The target is the bacteriophage phiJL001 Gp84 C-terminal domain-containing protein from Alphaproteobacteria.

Target sequence: MTFAAHEESRFRGEPVDLYLFRYGSAANAFFAYTDAERAITVGGIQYEPTTIKRGNFQSSGTLDKQTLTVNTPINTGISNLFRVYPPGQVVSLVIRQGHANDDDNQFLVIWSGRVLSCERDGSEAALSCESSATSMKRSMLRRNYQLSCPHVLYGPECRANKLAATSQHQIISLTGTRVTLQDGWSGSTPPAKYVGGMIEWSVGGNKEQRTILNVYDDKTLSLAGPTTGLIAGQQIDVIKGCNHFWTFNSDGTTNEAQTDCISVHNNANNYGGDPWIPTENPINKNPFN

Starting minibinder sequence: SILLDQIKMTMEEMIFEMRQVIQEILNDDDGGGSEENEELMRRMLRYLFHYYMRKIRQIIQNH

Predicted complex (target, then binder):
């Protein structure tokens, strides 16, 4: 019995591995395998019995040089993903382990990383895999640290809610490119949070927009251009800015009050200055994202 | 529930990866220039936290 000789499940609770490969952001963009004799369902994912093997995780102590080899039959979905060209997206791998006779059916993560390459030979595919920590360390040592967000505020990548960040206020006075608003106009929002934002108004049915360069005396907006069509007494839209920076406290925790993406916009999910962005190699770049 | 199971499994992945970062940097580095390694560790842990918080938010929104 070939299956039982290599990946057997016993009354004594032999180890059982679950392999989850993800190759895209779609909910069904995965392959799930187990070396158990029967299918296993965990977290809504069914892991199919497959002749899948892995090497050992033990390291000689050089953490950023550890690779893991995973062998599968040549005709698996994961092997076929690499058949003609490497995938355009990062292919992640999470390995969980449990036991055949565990009453709680608990499967603990024992390895997490990504597939670097696939060597297809005869009836087998050999996947060379690298741990997440190794990949991340290499990426962070090679690129300049982009802590600031490169997204255009309210643009297609940022997607902060511009309407929610907009309020109407009356102009008290104008001088050149400076607009003075009433005392306390910004309410509970510090006026400085409007730097990098904008004002908007209509002239003859056309929308005019000017960037706010600075706020003086908590009420005077310095604008990046002419104030054509503005008059004292007019109501204008004033839109909050963003500092484009993820700010940390001295203990390394996030300073939410000084991270405008969080505190002003509640938009942390779209922050674009993430310092760990893998440097693209042929199998890691996702052209659809 | 499937939602709670997915969140739990995602948190388990985060915890595992954070432990790996700590083990790989702190336990193996004894070279005396550890300020750079401490900064590297902080950046890796911050990235992992934000990465996994994004995943959890997406799981909740898609449910």
């Amino acid at each position: 019995m070939t299956f039982a000789a290599h990946e057997e499940s016993r009354f004594r609770g032999e180890p059982v591995d679950l392999y989850l490969f993800r190759y895209g952001s779609a909910a069904n963009a995965f392959f799930a395998y187990t070396d158990a004799e029967r299918a296993i369902t965990v977290g809504g994912i069914q892991y199919e019995p497959t002749t899948i093997k892995r090497g050992n995780f033990q390291s000689s102590g050089t953490l950023d040089k550890q690779t893991l080899t995973v062998n599968t039959p040549i005709n698996t979905g994961i092997s076929n993903l690499f058949r003609v060209y490497p995938p355009g997206q990062v292919v992640s791998l999470v390995i969980r382990q449990g036991h055949a006779n565990d009453d709680d059916n608990q499967f603990l993560v024992i390895w997490s990383g990504r597939v670097l390459s696939c060597e297809r030979d005869g009836s087998e595919a050999a996947l060379s895999c690298e741990s997440s920590a190794t990949s991340m360390k290499r990426s962070m040592l090679r690129r300049n640290y982009q802590l600031s967000c490169p997204h255009v505020l309210y643009g297609p990548e940022c997607r902060a809610n511009k309407l929610a960040a907009t309020s109407q206020h009356q102009i008290i006075s104008l001088t050149g490119t400076r607009v003075t608003l009433q005392d306390g106009w910004s309410g509970s929002t510090p006026p400085a949070k409007y730097v990098g934002g904008m004002i908007e108004w209509s002239v003859g049915g056309n929308k005019e927009q000017r960037t706010i360069l600075n706020v003086y005396d908590d009420k005077t907006l310095s604008l990046a251009g002419p104030t054509t069509g503005l008059i004292a007494g007019q109501q204008i839209d004033v839109i909050k800015g963003c500092n484009h920076f993820w700010t940390f406290n001295s203990d390394g925790t996030t300073n939410e009050a000084q991270t405008d993406c969080i505190s002003v916009h509640n938009n942390a999910n779209n922050y674009g200055g993430d310092p760990w962005i893998p440097t693209e190699n042929p199998i890691n770049k996702n052209p659809f994202n | 529930s499937i939602l709670l199971d997915q969140i739990k499994m995602t948190m388990e992945e985060m915890i595992f990866e954070m432990r790996q970062v700590i083990q790989e940097i702190l336990n193996d580095d004894d070279g005396g220039g550890s300020e750079e390694n401490e900064e590297l560790m902080r950046r890796m842990l911050r990235y992992l936290f934000h990465y996994y918080m994004r995943k959890i938010r997406q799981i909740i929104q898609n449910h």

All structures are modeled, and the effects on binding are estimates drawn from them that no experiment has tested.

Trial 1 applies Glu13Trp+Arg43Tyr to the binder. Glu13 lies against target Val94 and forms a salt bridge with target Arg96, while Arg43 hydrogen-bonds to the backbone of target Met140. In predicted binding, the variant is severely impaired, and the starting design remains the baseline. No reliable bound arrangement emerges, so the new contacts are unknown. Losing either polar interaction could be responsible.

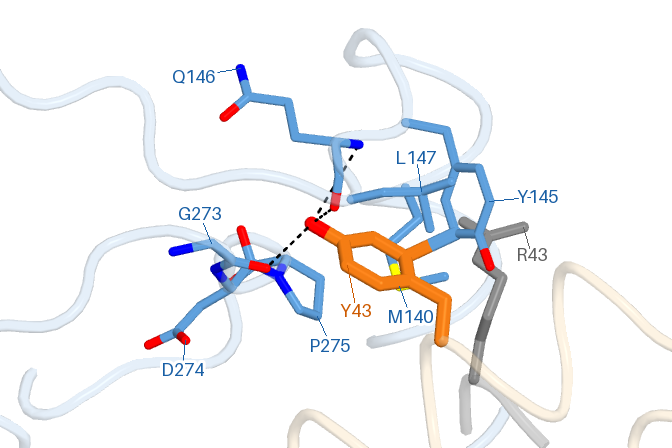
Arg43Tyr near target Met140 and Asp274, with the old side chain gray, the new one orange and target residues blue. Throughout, dashed lines are the polar contacts of just the one model drawn; the text goes by what most predictions agree on, which may be fewer bonds.

Trial 2 tests Arg46Thr+Arg57Thr in binder helix 2, where Arg46 rests on target Phe248 and Arg57 grazes target Asn269. The prediction suggests essentially unchanged binding, and the baseline stays. Neither threonine keeps a steady contact, and the binder shifts, parting its Tyr47 from target Trp276. Both arginines appear dispensable.

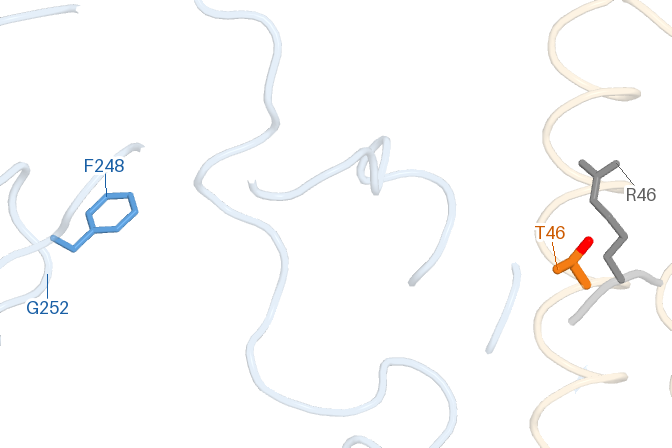
Arg46Thr with target Phe248 and Gly252.

Trial 3, Glu24Met, replaces a helix 1 residue that only brushes target Ala133 and Thr134. It leaves the modeled hold on the target about as it was and is not retained. Methionine settles against target Ala133 and Lys137, but binder Glu17 loses its packing with target Ser112, which may offset the gain.

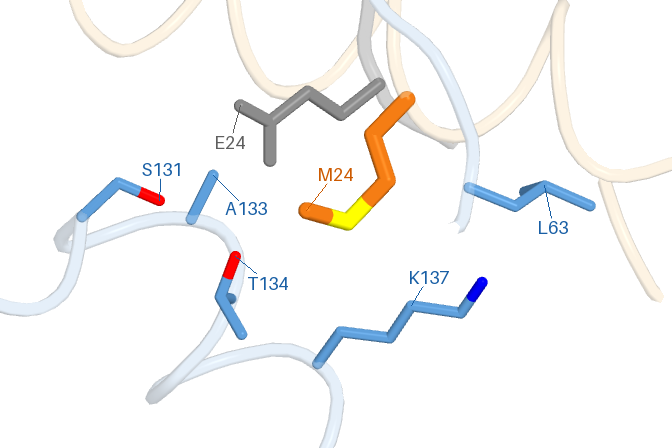
Glu24Met with target Ala133, Thr134 and Lys137.

Trial 4, Asp5Asn, alters a residue early in helix 1 that lightly touches target Gly43. The upshot is that predicted binding deteriorates, and aspartate stays. Asparagine touches Gly43 just as lightly, while binder Met9 and Asp28 gain contacts with target Gly43 and Lys137, respectively. These contacts do not explain the decline, although the lost negative charge might.

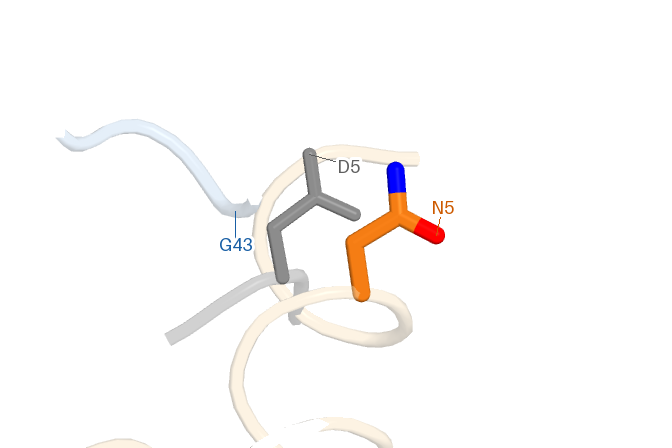
Asp5Asn with target Gly43.

Trial 5, Asp5Glu+Gly31Ile, changes that same aspartate and a loop glycine with no stable target contact. Per the model, the pair probably enhances recognition of the target, and it enters the baseline. Glu5 and its binder neighbor Gln6 now hydrogen-bond to the backbone of target Gly43, while Ile31 skims target Lys137. Glutamate plausibly adds reach while keeping the charge, but neither substitution can be credited alone.

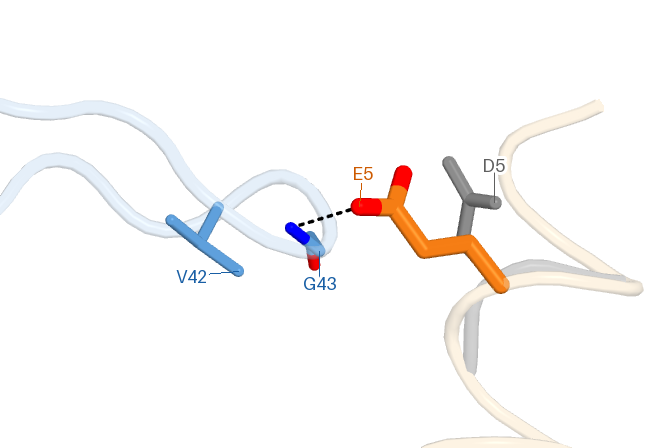
Asp5Glu with target Val42 and Gly43.

Trial 6, Val21Phe, enlarges a helix 1 residue that sits against target Ala133. In computed binding, the variant is improved, and it becomes the baseline. The ring meets target Met136 and Met140, and the binder repositions, bringing its Ile25 onto target Met140 and its Glu17 against target Ser132. Flexible, nonpolar methionines accommodate aromatic rings well, which likely underlies the gain.

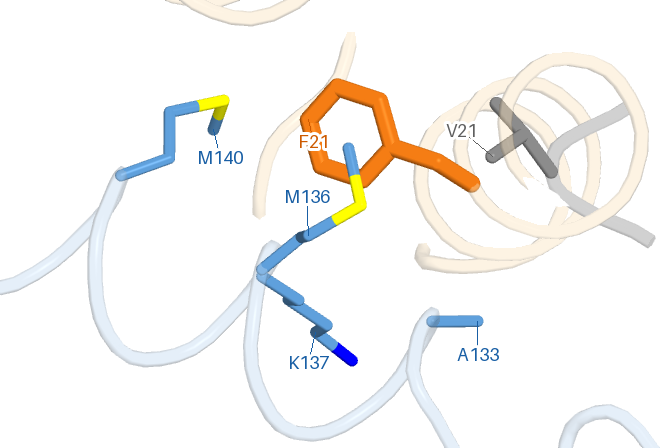
Val21Phe with target Ala133, Met136 and Met140.

Trial 7 tests Glu36Asp+Tyr47Phe in helix 2. Glu36 grazes target Thr253, while Tyr47 now lies along target Pro278, Glu280, Asn281 and Pro282, hydrogen-bonding to the Glu280 backbone. Modeling suggests little change in binding, so the baseline stands. Neither new residue engages the target steadily, implying that the tyrosine's contacts with this loop contribute little overall.

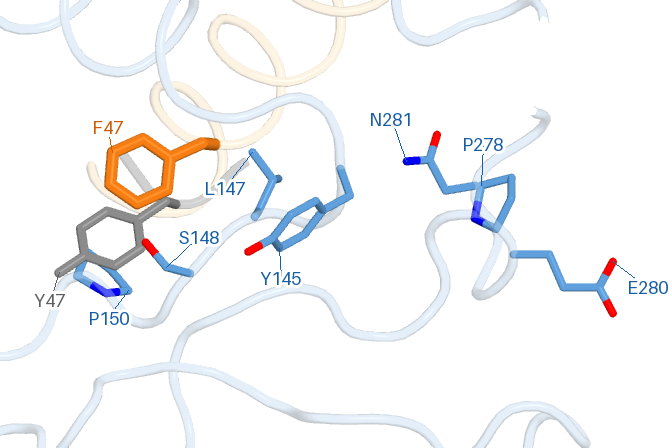
Tyr47Phe with target Pro278, Glu280 and Asn281.

Trial 8 introduces Phe21Met+Leu40Val. Phe21 covers target Met136 and Met140, and Leu40, in helix 2, contacts target Met140, Arg143 and Phe248. The pair leaves the predicted hold far looser than the baseline's and is discarded. Of those partners, Met21 keeps only Met136 and Val40 only Met140, while binder Glu24 and Ile25 lose their packing with target Lys137. Poorer hydrophobic filling at either position is a plausible cause.

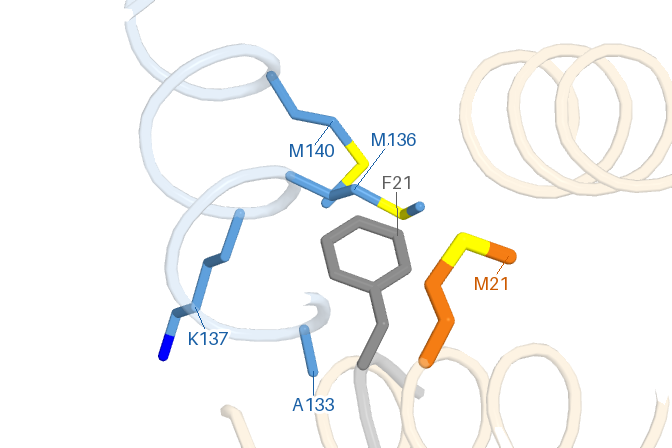
Phe21Met with target Met136, Lys137 and Met140.

Trial 9, Ile25Phe, changes a helix 1 residue nestled against target Lys137 and Met140. The result is that modeled binding deteriorates, and isoleucine stays. Phe25 reaches only Met140, and binder Phe21 trades target Met140 for Ala133. A second ring may fit poorly beside the first, sacrificing the contact with target Lys137.

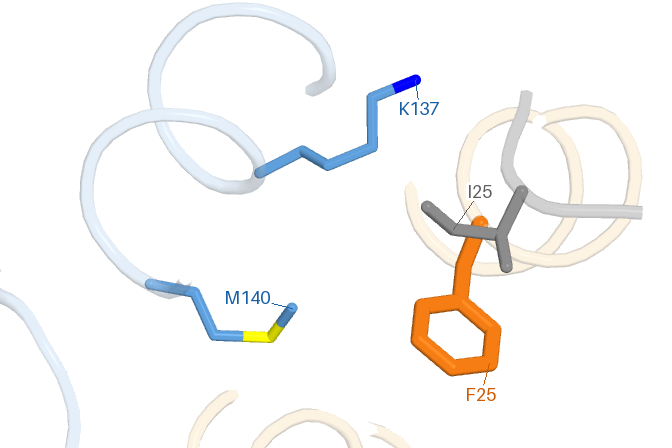
Ile25Phe with target Lys137 and Met140.

Trial 10 tests Gln6His+Tyr51Phe. Gln6 hydrogen-bonds to the backbone of target Gly43, and Tyr51, in helix 2, leans on target Asn281. According to the model, recognition probably remains intact, and the baseline is kept. Neither replacement has a lasting target contact, and binder Phe21 slips off target Met140, so none of these interactions seems essential.

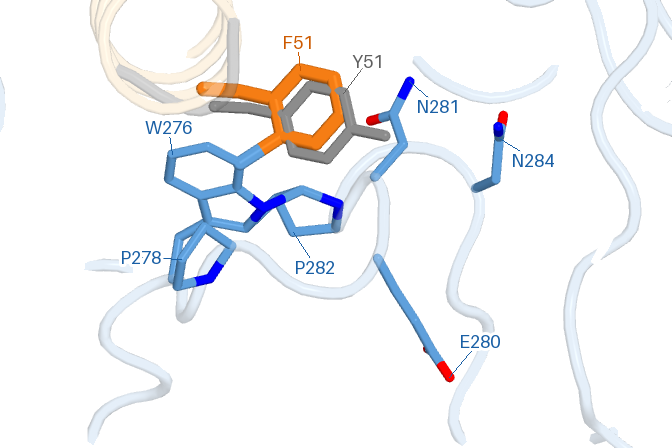
Tyr51Phe with target Pro278, Asn281 and Pro282.

Trial 11 makes Ile31Tyr+Leu40Phe. In the baseline, Ile31 lies against target Lys137 and Leu141, and Leu40 against target Met140, Arg143 and Phe248. Predicted binding is impaired, and the variant is dropped. Tyr31 adds target Met140, while Phe40 keeps Met140 but exchanges its other partners for target Tyr145. The bulkier rings may push the binder into a less favorable position, though their effects cannot be separated.

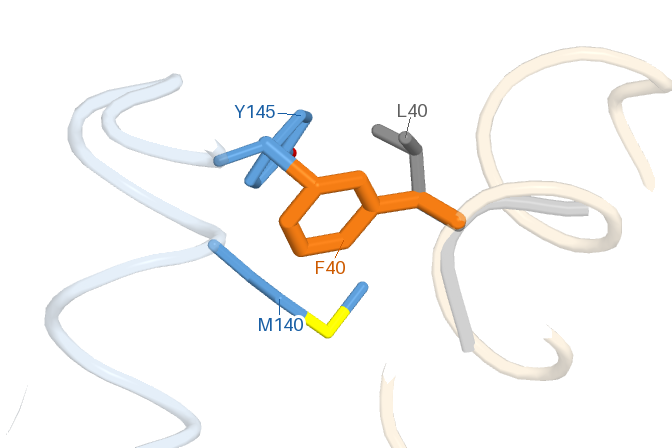
Leu40Phe with target Met140 and Tyr145, the old binder superimposed on the new pose.

Trial 12 introduces Phe16Trp+Glu36Trp. Phe16, in helix 1, lies across the target strand from Val109 to Ser112, whereas Glu36 scarcely reaches target Thr253. The calculation suggests much poorer binding, and the baseline stays. Trp16 meets the same strand residues, Trp36 brushes target Gln146, Ser148 and Asn243, and the binder shifts. The contacts offer no clear explanation, but tryptophan may be too large at one or both sites.

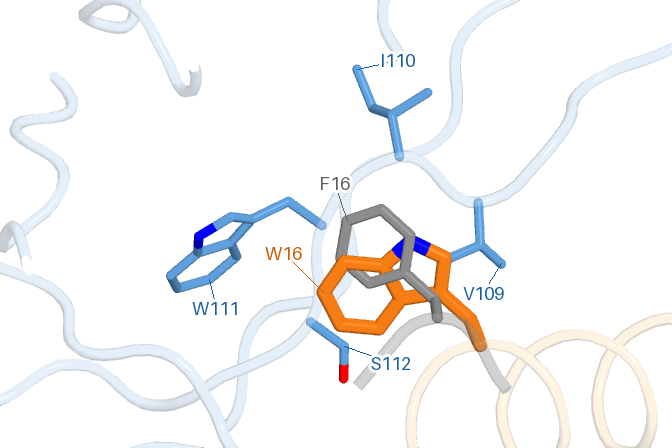
Phe16Trp with target Val109, Ile110, Trp111 and Ser112.

Trial 13 tests Phe21Ser+Glu24Tyr. Phe21 rests on target Met136 and Met140, while Glu24 now touches target Ala133 and forms a salt bridge with target Lys137. The pair leaves the computed hold much looser and is rejected. Ser21 only skims target Ala133 and Met136, Tyr24 contacts target Ala133, Thr134 and Lys137 without the salt bridge, and binder Ile25 loses both its partners. A small polar serine probably leaves the methionines uncovered, although the tyrosine may also contribute.

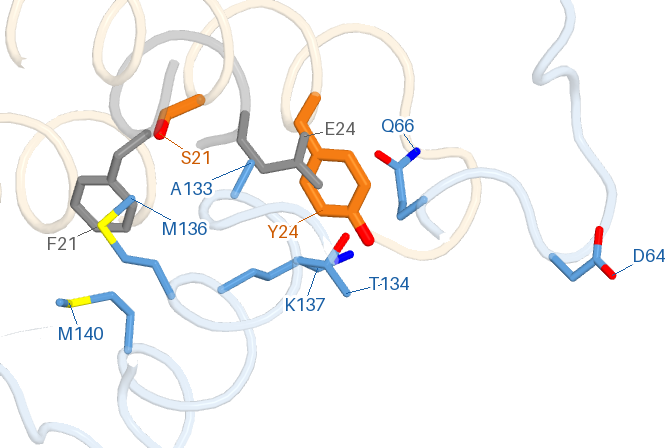
Phe21Ser+Glu24Tyr with target Ala133, Met136, Lys137 and Met140.

Trial 14 repeats Glu24Met on the present baseline, where the glutamate pairs with target Lys137 but also sits near the like-charged target Asp64. On balance, predicted binding holds steady, and glutamate stays. Methionine contacts target Asp64, Ala133, Thr134 and Lys137. Added packing and relief of repulsion may compensate for the lost salt bridge.

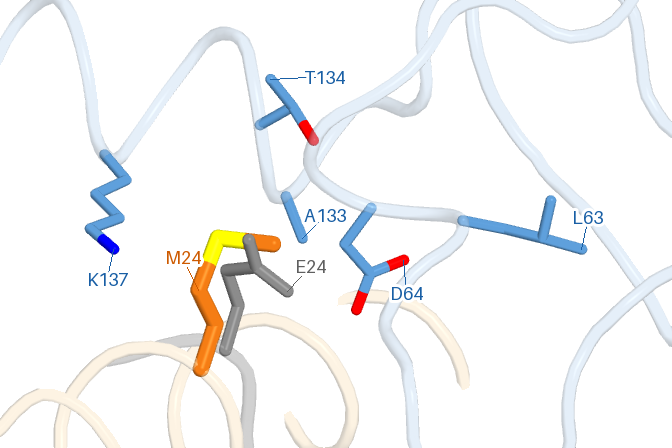
Glu24Met with target Asp64, Ala133, Thr134 and Lys137.

Trial 15 makes Arg46Leu+Tyr47Gln. Arg46 now forms a salt bridge with target Asp274, and Tyr47 lies along the target loop around Glu280. Per the model, the pair probably enhances recognition, and it joins the baseline. Leu46 has no steady partner, while Gln47 settles against target Phe248 and Trp276 as the binder shifts. The slimmer glutamine may suit this aromatic patch, but its effect is not isolated from the leucine's.

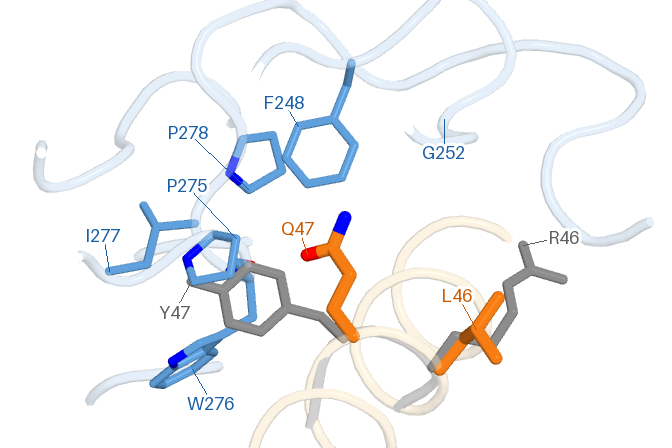
Arg46Leu+Tyr47Gln with target Phe248, Trp276 and Pro278, the old binder superimposed on the new pose.

Trial 16, Glu39Lys, reverses the charge of a helix 2 residue with no persistent target contact. Expected binding is about unchanged, and the substitution is not retained. The pose shifts, but lysine also finds no steady partner, which likely explains the tolerance.

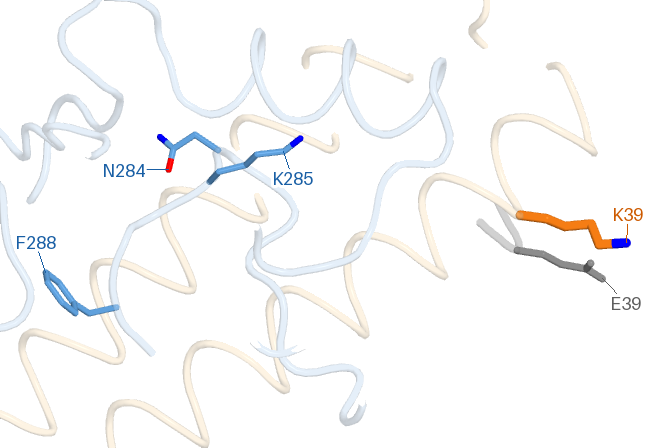
Glu39Lys with target Asn284, Lys285 and Phe288.

The best design overall comes from trial 15 and carries Asp5Glu+Val21Phe+Gly31Ile+Arg46Leu+Tyr47Gln. It is predicted to bind far better than the starting design, with a confidently modeled interface.

Final sequence: SILLEQIKMTMEEMIFEMRQFIQEILNDDDIGGSEENEELMRRMLLQLFHYYMRKIRQIIQNH

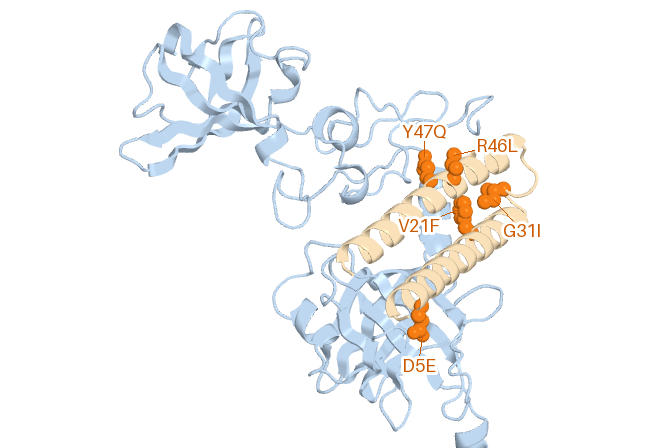
The final complex, with the target pale blue, the binder pale orange and side chains that differ from the start as orange spheres.

For this target, the predictions favor well-fitted hydrophobic coverage of its helical patch at Met136, Lys137, Met140 and Leu141. The binder supplies an aromatic ring at 21, the only gain shown by a lone substitution, surrounded by nonaromatic Ile25, Ile31, Leu40, Met44 and Leu48. Binder Phe16 covers the target strand at Val109 to Ser112, and binder Gln47 meets target Phe248 and Trp276. Acidic binder residues add polar links: Glu5 to the target Gly43 backbone, Glu13 to target Arg96, Glu17 to target Ser112 and Ser132, and Glu24 and Asp28 to target Lys137, although methionine serves about equally well at 24.

The predictions disfavor asparagine at binder position 5 and phenylalanine at 25. On the evidence of paired substitutions only, they also argue against shrinking the side chains at 21 and 40, and against placing larger aromatic residues at 13 and 43, 16 and 36, or 31 and 40.